# Side-chain choices in a minibinder against a Chloroflexota nucleotidyltransferase

The target was a predicted nucleotidyltransferase from Chloroflexota, or possibly one domain of it.

Target sequence: MGENPIWERYRESWREREARRQAEAEARRAAAQEAAERAIRAVAPRYPGIRRVYLFGSVLRPGAFRPDSDIDVGVEGDDGHGLFDFWRELEAAAPGWAFDVRPLDPEDPFSHRVRERGRLIYERTPSGASIGSAGGVGPYPPDLQRPSGDP

Starting binder sequence: SKAEERLIEAILKNFPLESREEAKLAVEYFLKYYKLNPESAIAEVQKLTPRQKKRLYKFFQEYIRRERRARRRRRRRRR

Here is the predicted structure of the unmutated complex.
């Protein structure tokens, strides 16, 4: 009267489906993060007003990224004019992923949390050149090639 | 200013906000956080994709709720 093997099979089947769902969600989250980081690093250099770019939110938390989740991106900079174009270019550079691009404000508690708990993906190097050798630089813009060519 | 009034109208036309008061708060958020003048903001509103509008609307709603809570708390404590 108490024990029913069917209940044990139900729990086992449910556990297996849940584990599969979690693994698929984690694989999707990891792919989203990788695509976002690659797109940010490719696009952000073209926007001089962007100083720092962070990922934050569910894309960074195992188990928290759902199929309808957007990739949360926080942008710190001196000028917002290019931010909407940056947003559009991120989505073009990472087809199939939706981004949620937000400006960060120095005085806002939300922005402080993003800086504290988010993942810094891009930081514009000041023209001070203290790290010029470590740059293992990728492609340089055509413009930079000309000015430094001739003494 | 006249440019701000035009921006309020652009916001009302492009986002399903419930009142002009909400639109004013949305404009406040838009100009403050995106650091745009009103004319530049109007131009950007015209270029928003449907997805960008949907997300910006959510940001407006978050800001509006936050500002209303803060203003209610100040009124209850002061007078």
């Amino acid at each position: 009267m108490g024990e029913n093997p069917i209940w044990e099979r139900y729990r086992e089947s449910w556990r297996e489906r849940e584990a599969r769902r979690q693994a698929e969600a984690e694989a999707r989250r990891a792919a989203a993060q990788e695509a976002a980081e690659r797109a940010i690093r490719a696009v952000a250099p073209r926007y001089p007003g962007i100083r720092r770019v962070y990922l934050f939110g569910s894309v960074l938390r195992p188990g928290a990224f759902r199929p309808d989740s957007d990739i949360d991106v926080g942008v710190e900079g001196d000028d917002g004019h290019g931010l909407f174009d940056f947003w559009r270019e991120l989505e073009a550079a990472a087809p199939g992923w939706a981004f949620d691009v937000r400006p960060l404000d120095p005085e806002d508690p939300f922005s402080h949390r993003v800086r504290e708990r988010g993942r810094l993906i891009y930081e514009r190097t000041p023209s001070g050149a203290s790290i010029g050798s470590a740059g293992g630089v990728g492609p340089y813009p055509p413009d930079l090639q000309r000015p430094s060519g001739d003494p | 200013s006249k440019a701000e009034e035009r921006l309020i109208e652009a916001i009302l036309k492009n986002f399903p906000l419930e009142s002009r008061e909400e639109a004013k708060l949305a404009v406040e958020y838009f100009l403050k956080y995106y650091k745009l003048n009103p004319e530049s903001a109007i131009a950007e509103v015209q270029k928003l994709t449907p997805r960008q509008k949907k997300r910006l609307y959510k940001f407006f709603q978050e800001y509006i709720r936050r500002e209303r809570r803060a203003r209610r708390r100040r009124r209850r404590r002061r007078r």

Every structure and outcome here came from computation, not from measurement.

## The second helix and target F84

The first mutant carried Y34V, in the binder's second helix. After this substitution, the binder was predicted to lose affinity relative to the start, which remained the working design. Tyrosine had rested against target L83, F84 and P103, whereas valine reached only F84, and binder K35 lost a hydrogen bond to the backbone of target G77. Valine was probably too short to span this hydrophobic patch.

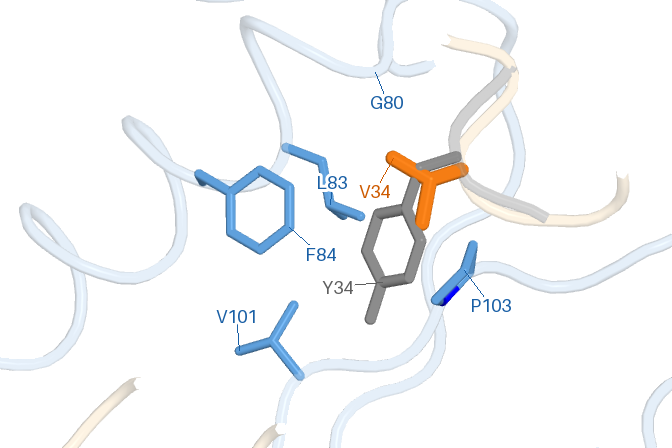
Y34V, with the old side chain in gray, the new one in orange, and target residues including L83, F84 and P103 in blue. The close-ups each come from a single predicted structure, whose polar contacts are dashed; some don't hold up in repeat predictions, and the text doesn't count them.

With F30S applied in the same helix, predicted binding was reduced, and the working design was kept. The phenylalanine ring had lain against target F84, but serine found no lasting contact. Binder L36 moved from target H81 to F84, and binder K35 and K47 lost hydrogen bonds. A small polar group presumably could not replace the packing between aromatic rings.

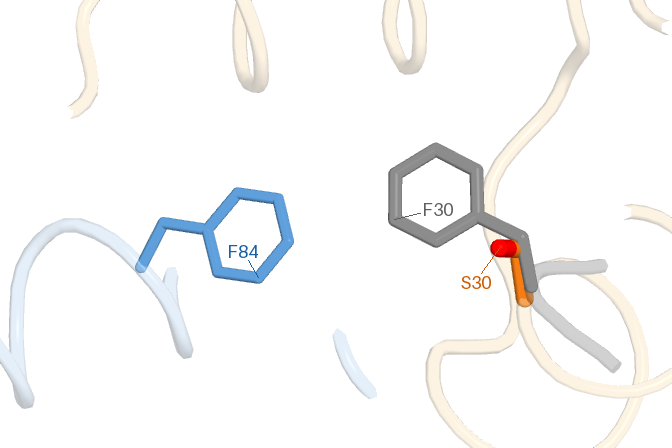
Binder F30S beside target F84.

## Around target D70, E91 and D100

The next mutant combined E44I in the third helix with R55A and F59Y in the fourth. Against the target, it was predicted to perform better, and it became the working design. Binder I44 gave up glutamate's salt bridge to target R88 but touched H81 as well as F84. Binder A55 lost arginine's salt bridges to target D70 and D100 while staying against W87, and binder K58 now paired with target D100. Binder Y59 kept its ring against target D100 and R102, adding hydrogen bonds to D100 and the V101 backbone. The new packing and hydrogen bonds may have outweighed the lost charge pairs, but no single substitution could be credited.

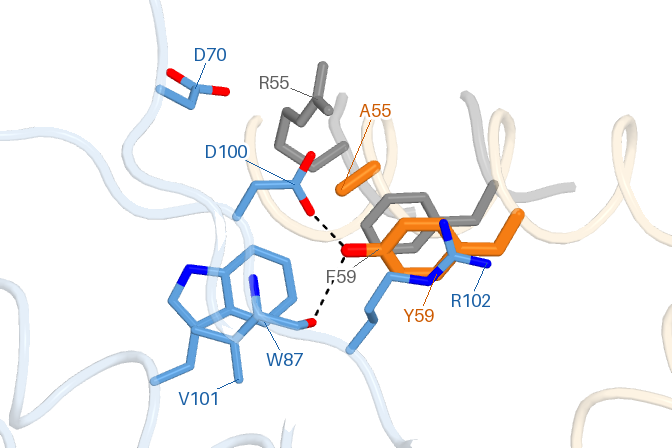
Binder F59Y and R55A with target D70, W87, D100, V101 and R102.

Carrying R51E in the binder's fourth helix, the modelled complex appeared far less stable, and the substitution was dropped. Arginine had formed salt bridges with target D70 and E91, touched A98 and hydrogen-bonded to the F99 backbone. The mutant could not be placed reliably, so its contacts were unknown. A negative charge near those acidic residues would plausibly have turned attraction into repulsion.

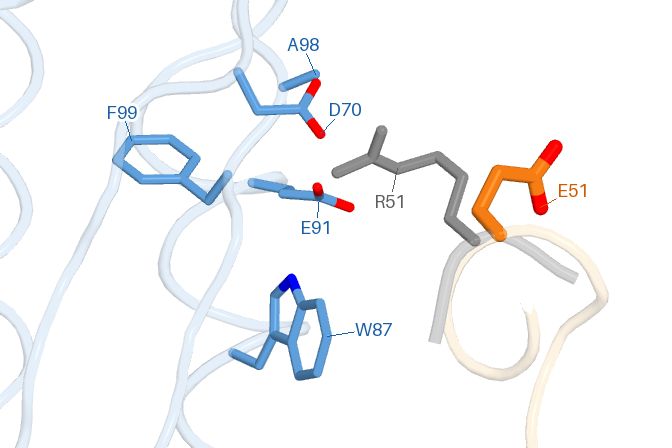
Binder R51E laid onto the earlier design's pose, with target D70, E91, A98 and F99.

## The binder's loops and the target surface from D78 to E91

For K35Y, in the loop after the second helix, predicted binding persisted about unchanged, and the working design kept lysine. Either side chain leaned on target D78, while binder Y59 lost its packing against target D100 in the mutant. The aromatic ring apparently found nothing extra to grip.

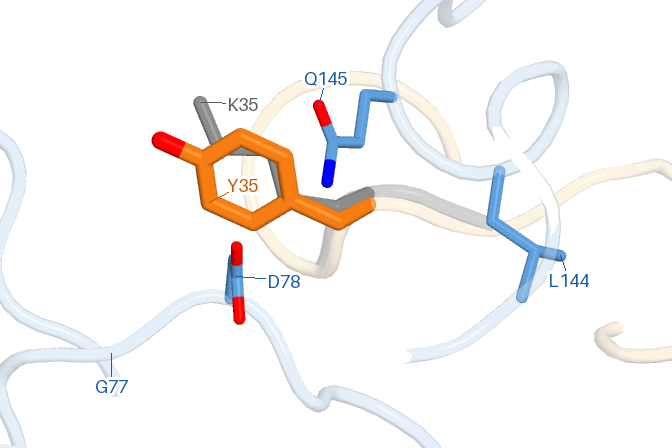
K35Y near target G77 and D78, with the old binder laid onto the new pose.

After L36R in that loop, together with R51K and R66F in the fourth helix, the binder showed a large predicted loss of affinity, and none of them was retained. Binder position 36 lost its hold on target G80 and H81, and position 66 its salt bridge to target D108. Binder K51 only grazed target W87, E91 and A98. Lysine preserved the charge but lacked arginine's reach and broad hydrogen-bonding head, which may have mattered, although its share of the loss could not be separated.

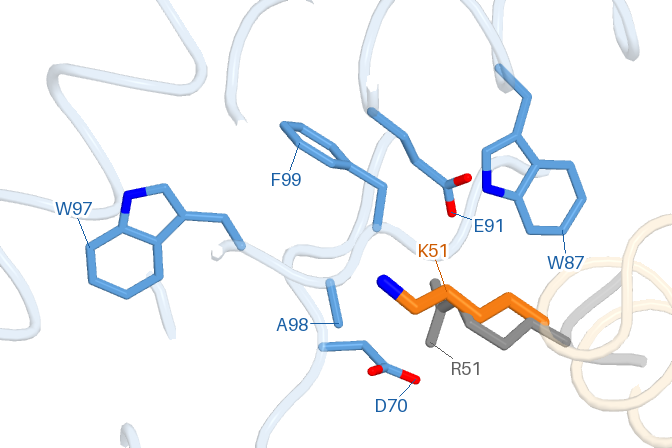
Binder R51K among target D70, W87, E91, A98 and F99.

With I44F applied in the third helix, computed binding was reduced, so isoleucine stayed. It had touched both target H81 and F84, whereas phenylalanine met only F84. A branched aliphatic group seemed to fit here better than a larger, flat ring.

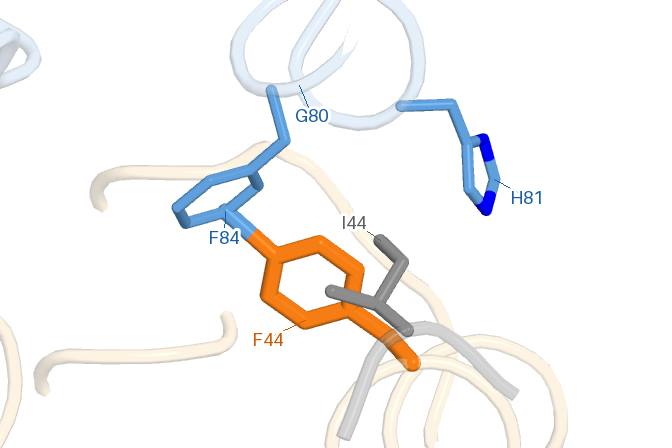
Binder I44F with target G80, H81 and F84.

## Around target F84 and W87

Another mutant combined Y29L, S40H and Q52I, in the second, third and fourth helices respectively. Against the target, it was predicted to perform far worse than the working design and was set aside. Binder Y29 and S40 had merely brushed target R102 and H81, while binder Q52 had hydrogen-bonded to the target F84 backbone and lain against W87. Losing that amide was a plausible cause, but it was not tested alone, and the mutant had no dependable pose to inspect.

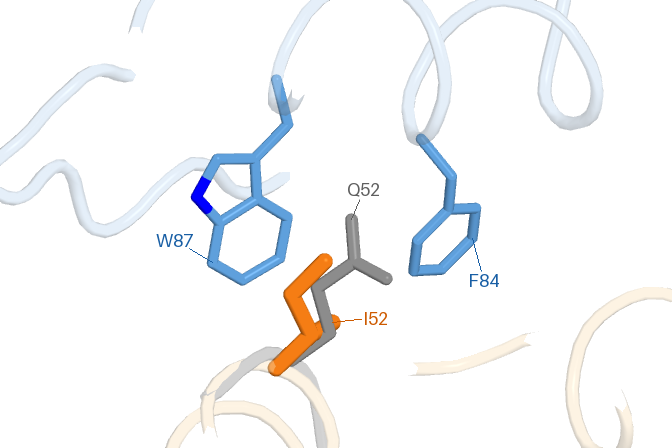
Binder Q52I laid onto the earlier design's pose, beside target F84 and W87.

Carrying L48M in the loop before the fourth helix, plus Q52F and R66N within that helix, the modelled complex appeared far less stable, leaving the working design unchanged. Binder F52 touched target F84 and W87 but could not make glutamine's hydrogen bond. Binder M48 lost leucine's contact with target F84, and binder N66 lost the salt bridge to target D108. Both hydrophobic replacements of binder Q52 thus accompanied large losses, suggesting a role for its amide without proving one.

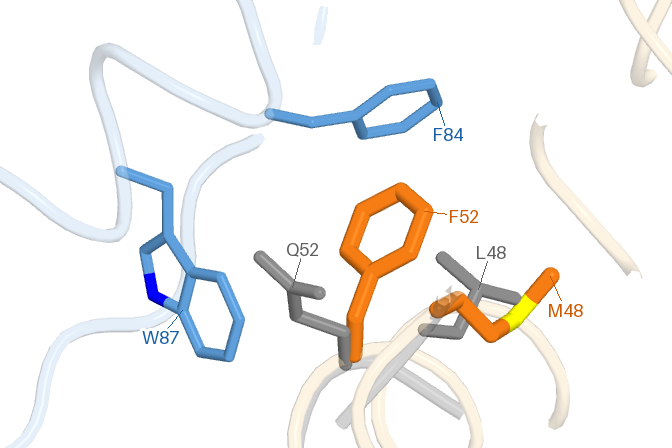
Binder Q52F and L48M with target F84 and W87.

## The target strand at D100 and its neighbours

For Y59W, in the fourth helix, predicted binding deteriorated, and tyrosine was kept. Tryptophan lay across target D100, V101 and R102 without tyrosine's hydrogen bonds. Its bulkier ring may have fitted poorly against this polar stretch of strand.

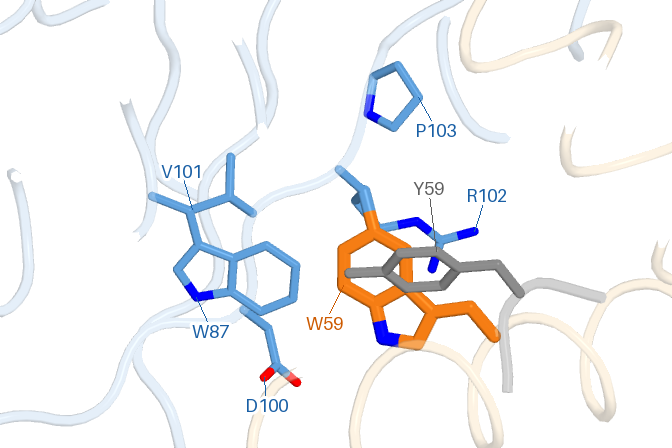
Binder Y59W with target D100, V101 and R102.

After F30H in the second helix, the binder was expected to lose affinity, so phenylalanine remained. Both rings met target F84, and the contacts did not explain the difference. Taken with the serine mutant, the result suggested a preference for a nonpolar side chain here.

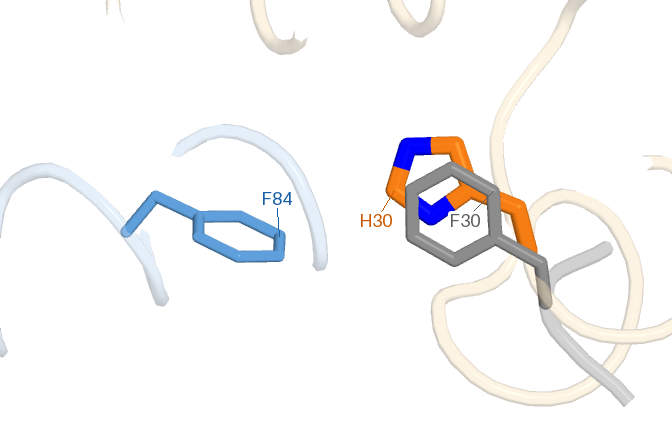
Binder F30H next to target F84.

With Y33K applied, also in the second helix, predicted binding was enhanced, and this mutant became the working design. Tyrosine had touched target D105 and D108 and hydrogen-bonded to the latter. Lysine instead lay along target P103 and formed a salt bridge with D108, so its flexible chain and positive tip probably suited a proline beside an acidic loop. Elsewhere, binder L56 gained contact with target F84, binder Y59 stopped packing against target D100, and binder E62 lost its salt bridge to target R102.

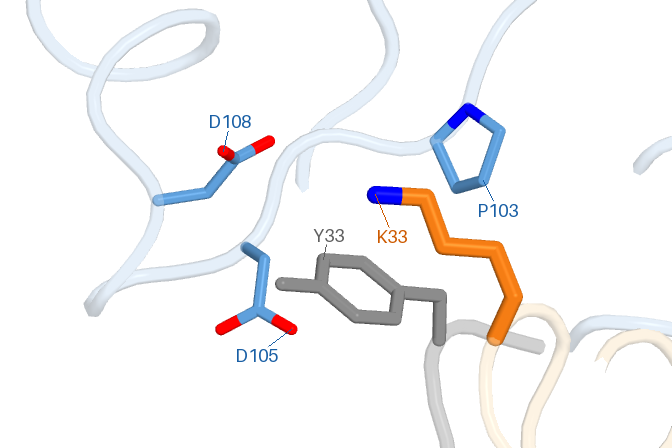
Binder Y33K with target P103, D105 and D108.

Y59W was then made on this new background. Against the target, it was again predicted to perform worse and was not adopted. Tyrosine had hydrogen-bonded to target D100 and R102. Tryptophan kept the D100 bond and rested against target D100, R102 and S148. Because it fell short both with and without that bond, size or shape seemed the likelier problem.

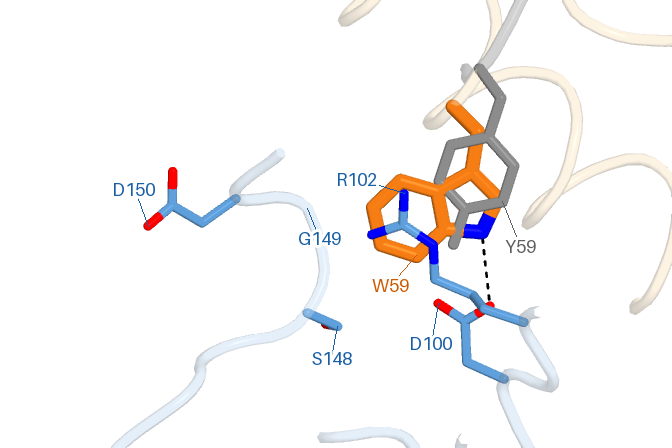
Binder Y59W with target D100, R102 and S148.

Carrying Y59Q, the modelled complex appeared more stable, and glutamine entered the working design. It kept the hydrogen bond to target D100 and the packing against R102, though not the hydrogen bond to R102. The pose shifted: binder K33 and Y34 gained hydrogen bonds to the backbones of target P103 and V101, and binder T49 gained one to target E91. Binder L36 left target H81, and binder R51 lost its salt bridge to target E91. The slimmer polar side chain may have let the binder settle better along the strand.

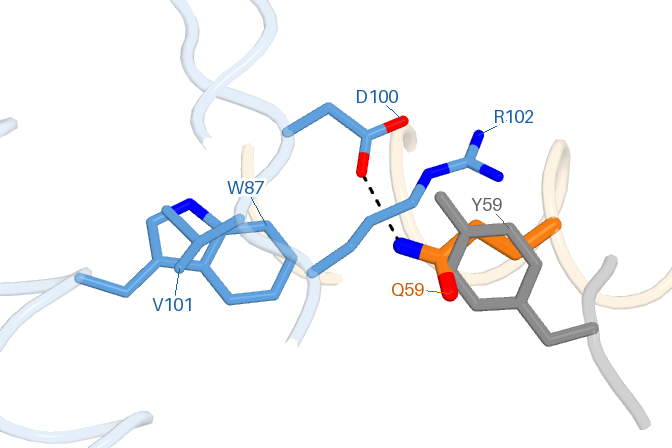
Binder Y59Q with target W87, D100, V101 and R102.

## Around target R88 and E91

For K47L, at the end of the third helix, predicted binding stayed about the same, and lysine was retained. Leucine removed a positive charge near target R88, and the binder's backbone hydrogen bond to that arginine survived. A contact made through the backbone would explain why the side chain mattered little.

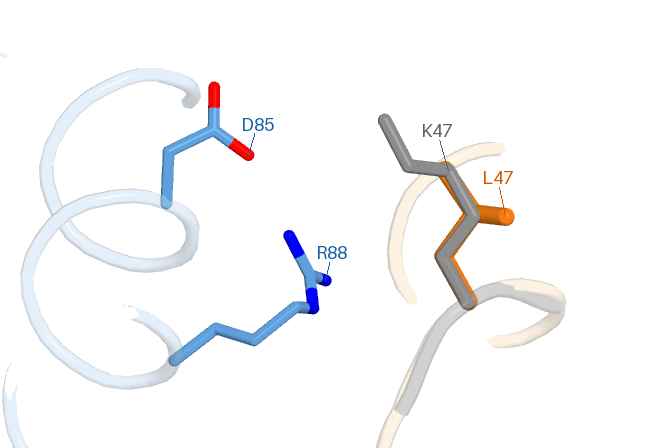
Binder K47L near target D85 and R88.

After R51Q in the fourth helix, predicted affinity was on a par with the working design, which kept arginine. In the shifted pose, binder R51 had no salt bridges and simply rested on target G96 and A98, while glutamine touched target E91 and A98. A positive charge therefore seemed dispensable in this pose, although a negative one had been very costly in the earlier design.

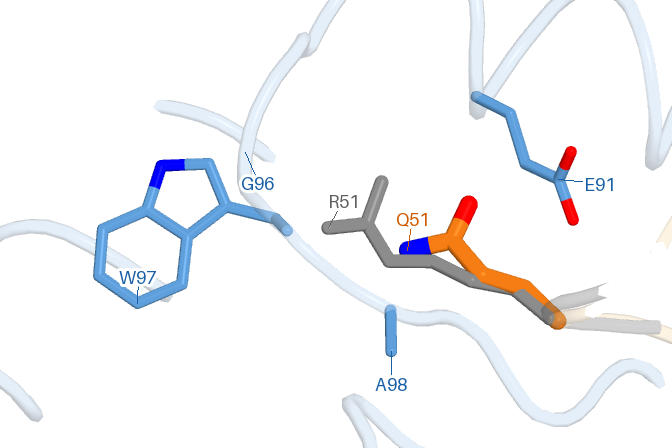
Binder R51Q with target E91, G96, W97 and A98.

## The interface as a whole

The best design was the one that gained Q59. It differed from the start by Y33K, E44I, R55A and F59Q, and was predicted to bind far better, with a confidently modelled interface.

Final binder sequence: SKAEERLIEAILKNFPLESREEAKLAVEYFLKKYKLNPESAIAIVQKLTPRQKKALYKQFQEYIRRERRARRRRRRRRR

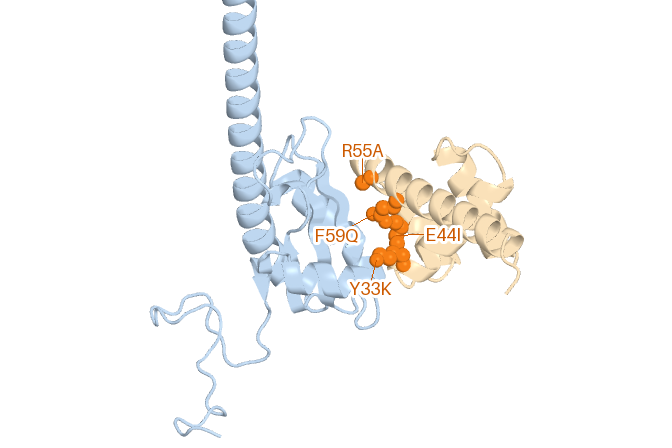
The whole final complex, with the target in pale blue, the binder in pale orange and the side chains that differ from the start as orange spheres.

The predictions favored a hydrophobic cluster around target F84, built from binder F30, Y34, I44, L48 and L56. Within it, they preferred a nonpolar ring at 30, tyrosine's reach at 34 and a branched aliphatic side chain at 44. Beside it, binder Q52 bonded to the target backbone and A55 lay against target W87, though the evidence for both came only from combined substitutions.

Along target D100 to D108, the predictions favored a slim hydrogen-bonding side chain at binder position 59 and a flexible, positive one at 33. Binder positions 35 and 47 tolerated the replacements tried, as did 51 with glutamine once the pose had shifted. The binder choices they disfavored were polar residues at 30, a short side chain at 34, phenylalanine at 44, a negative charge at 51 and tryptophan at 59.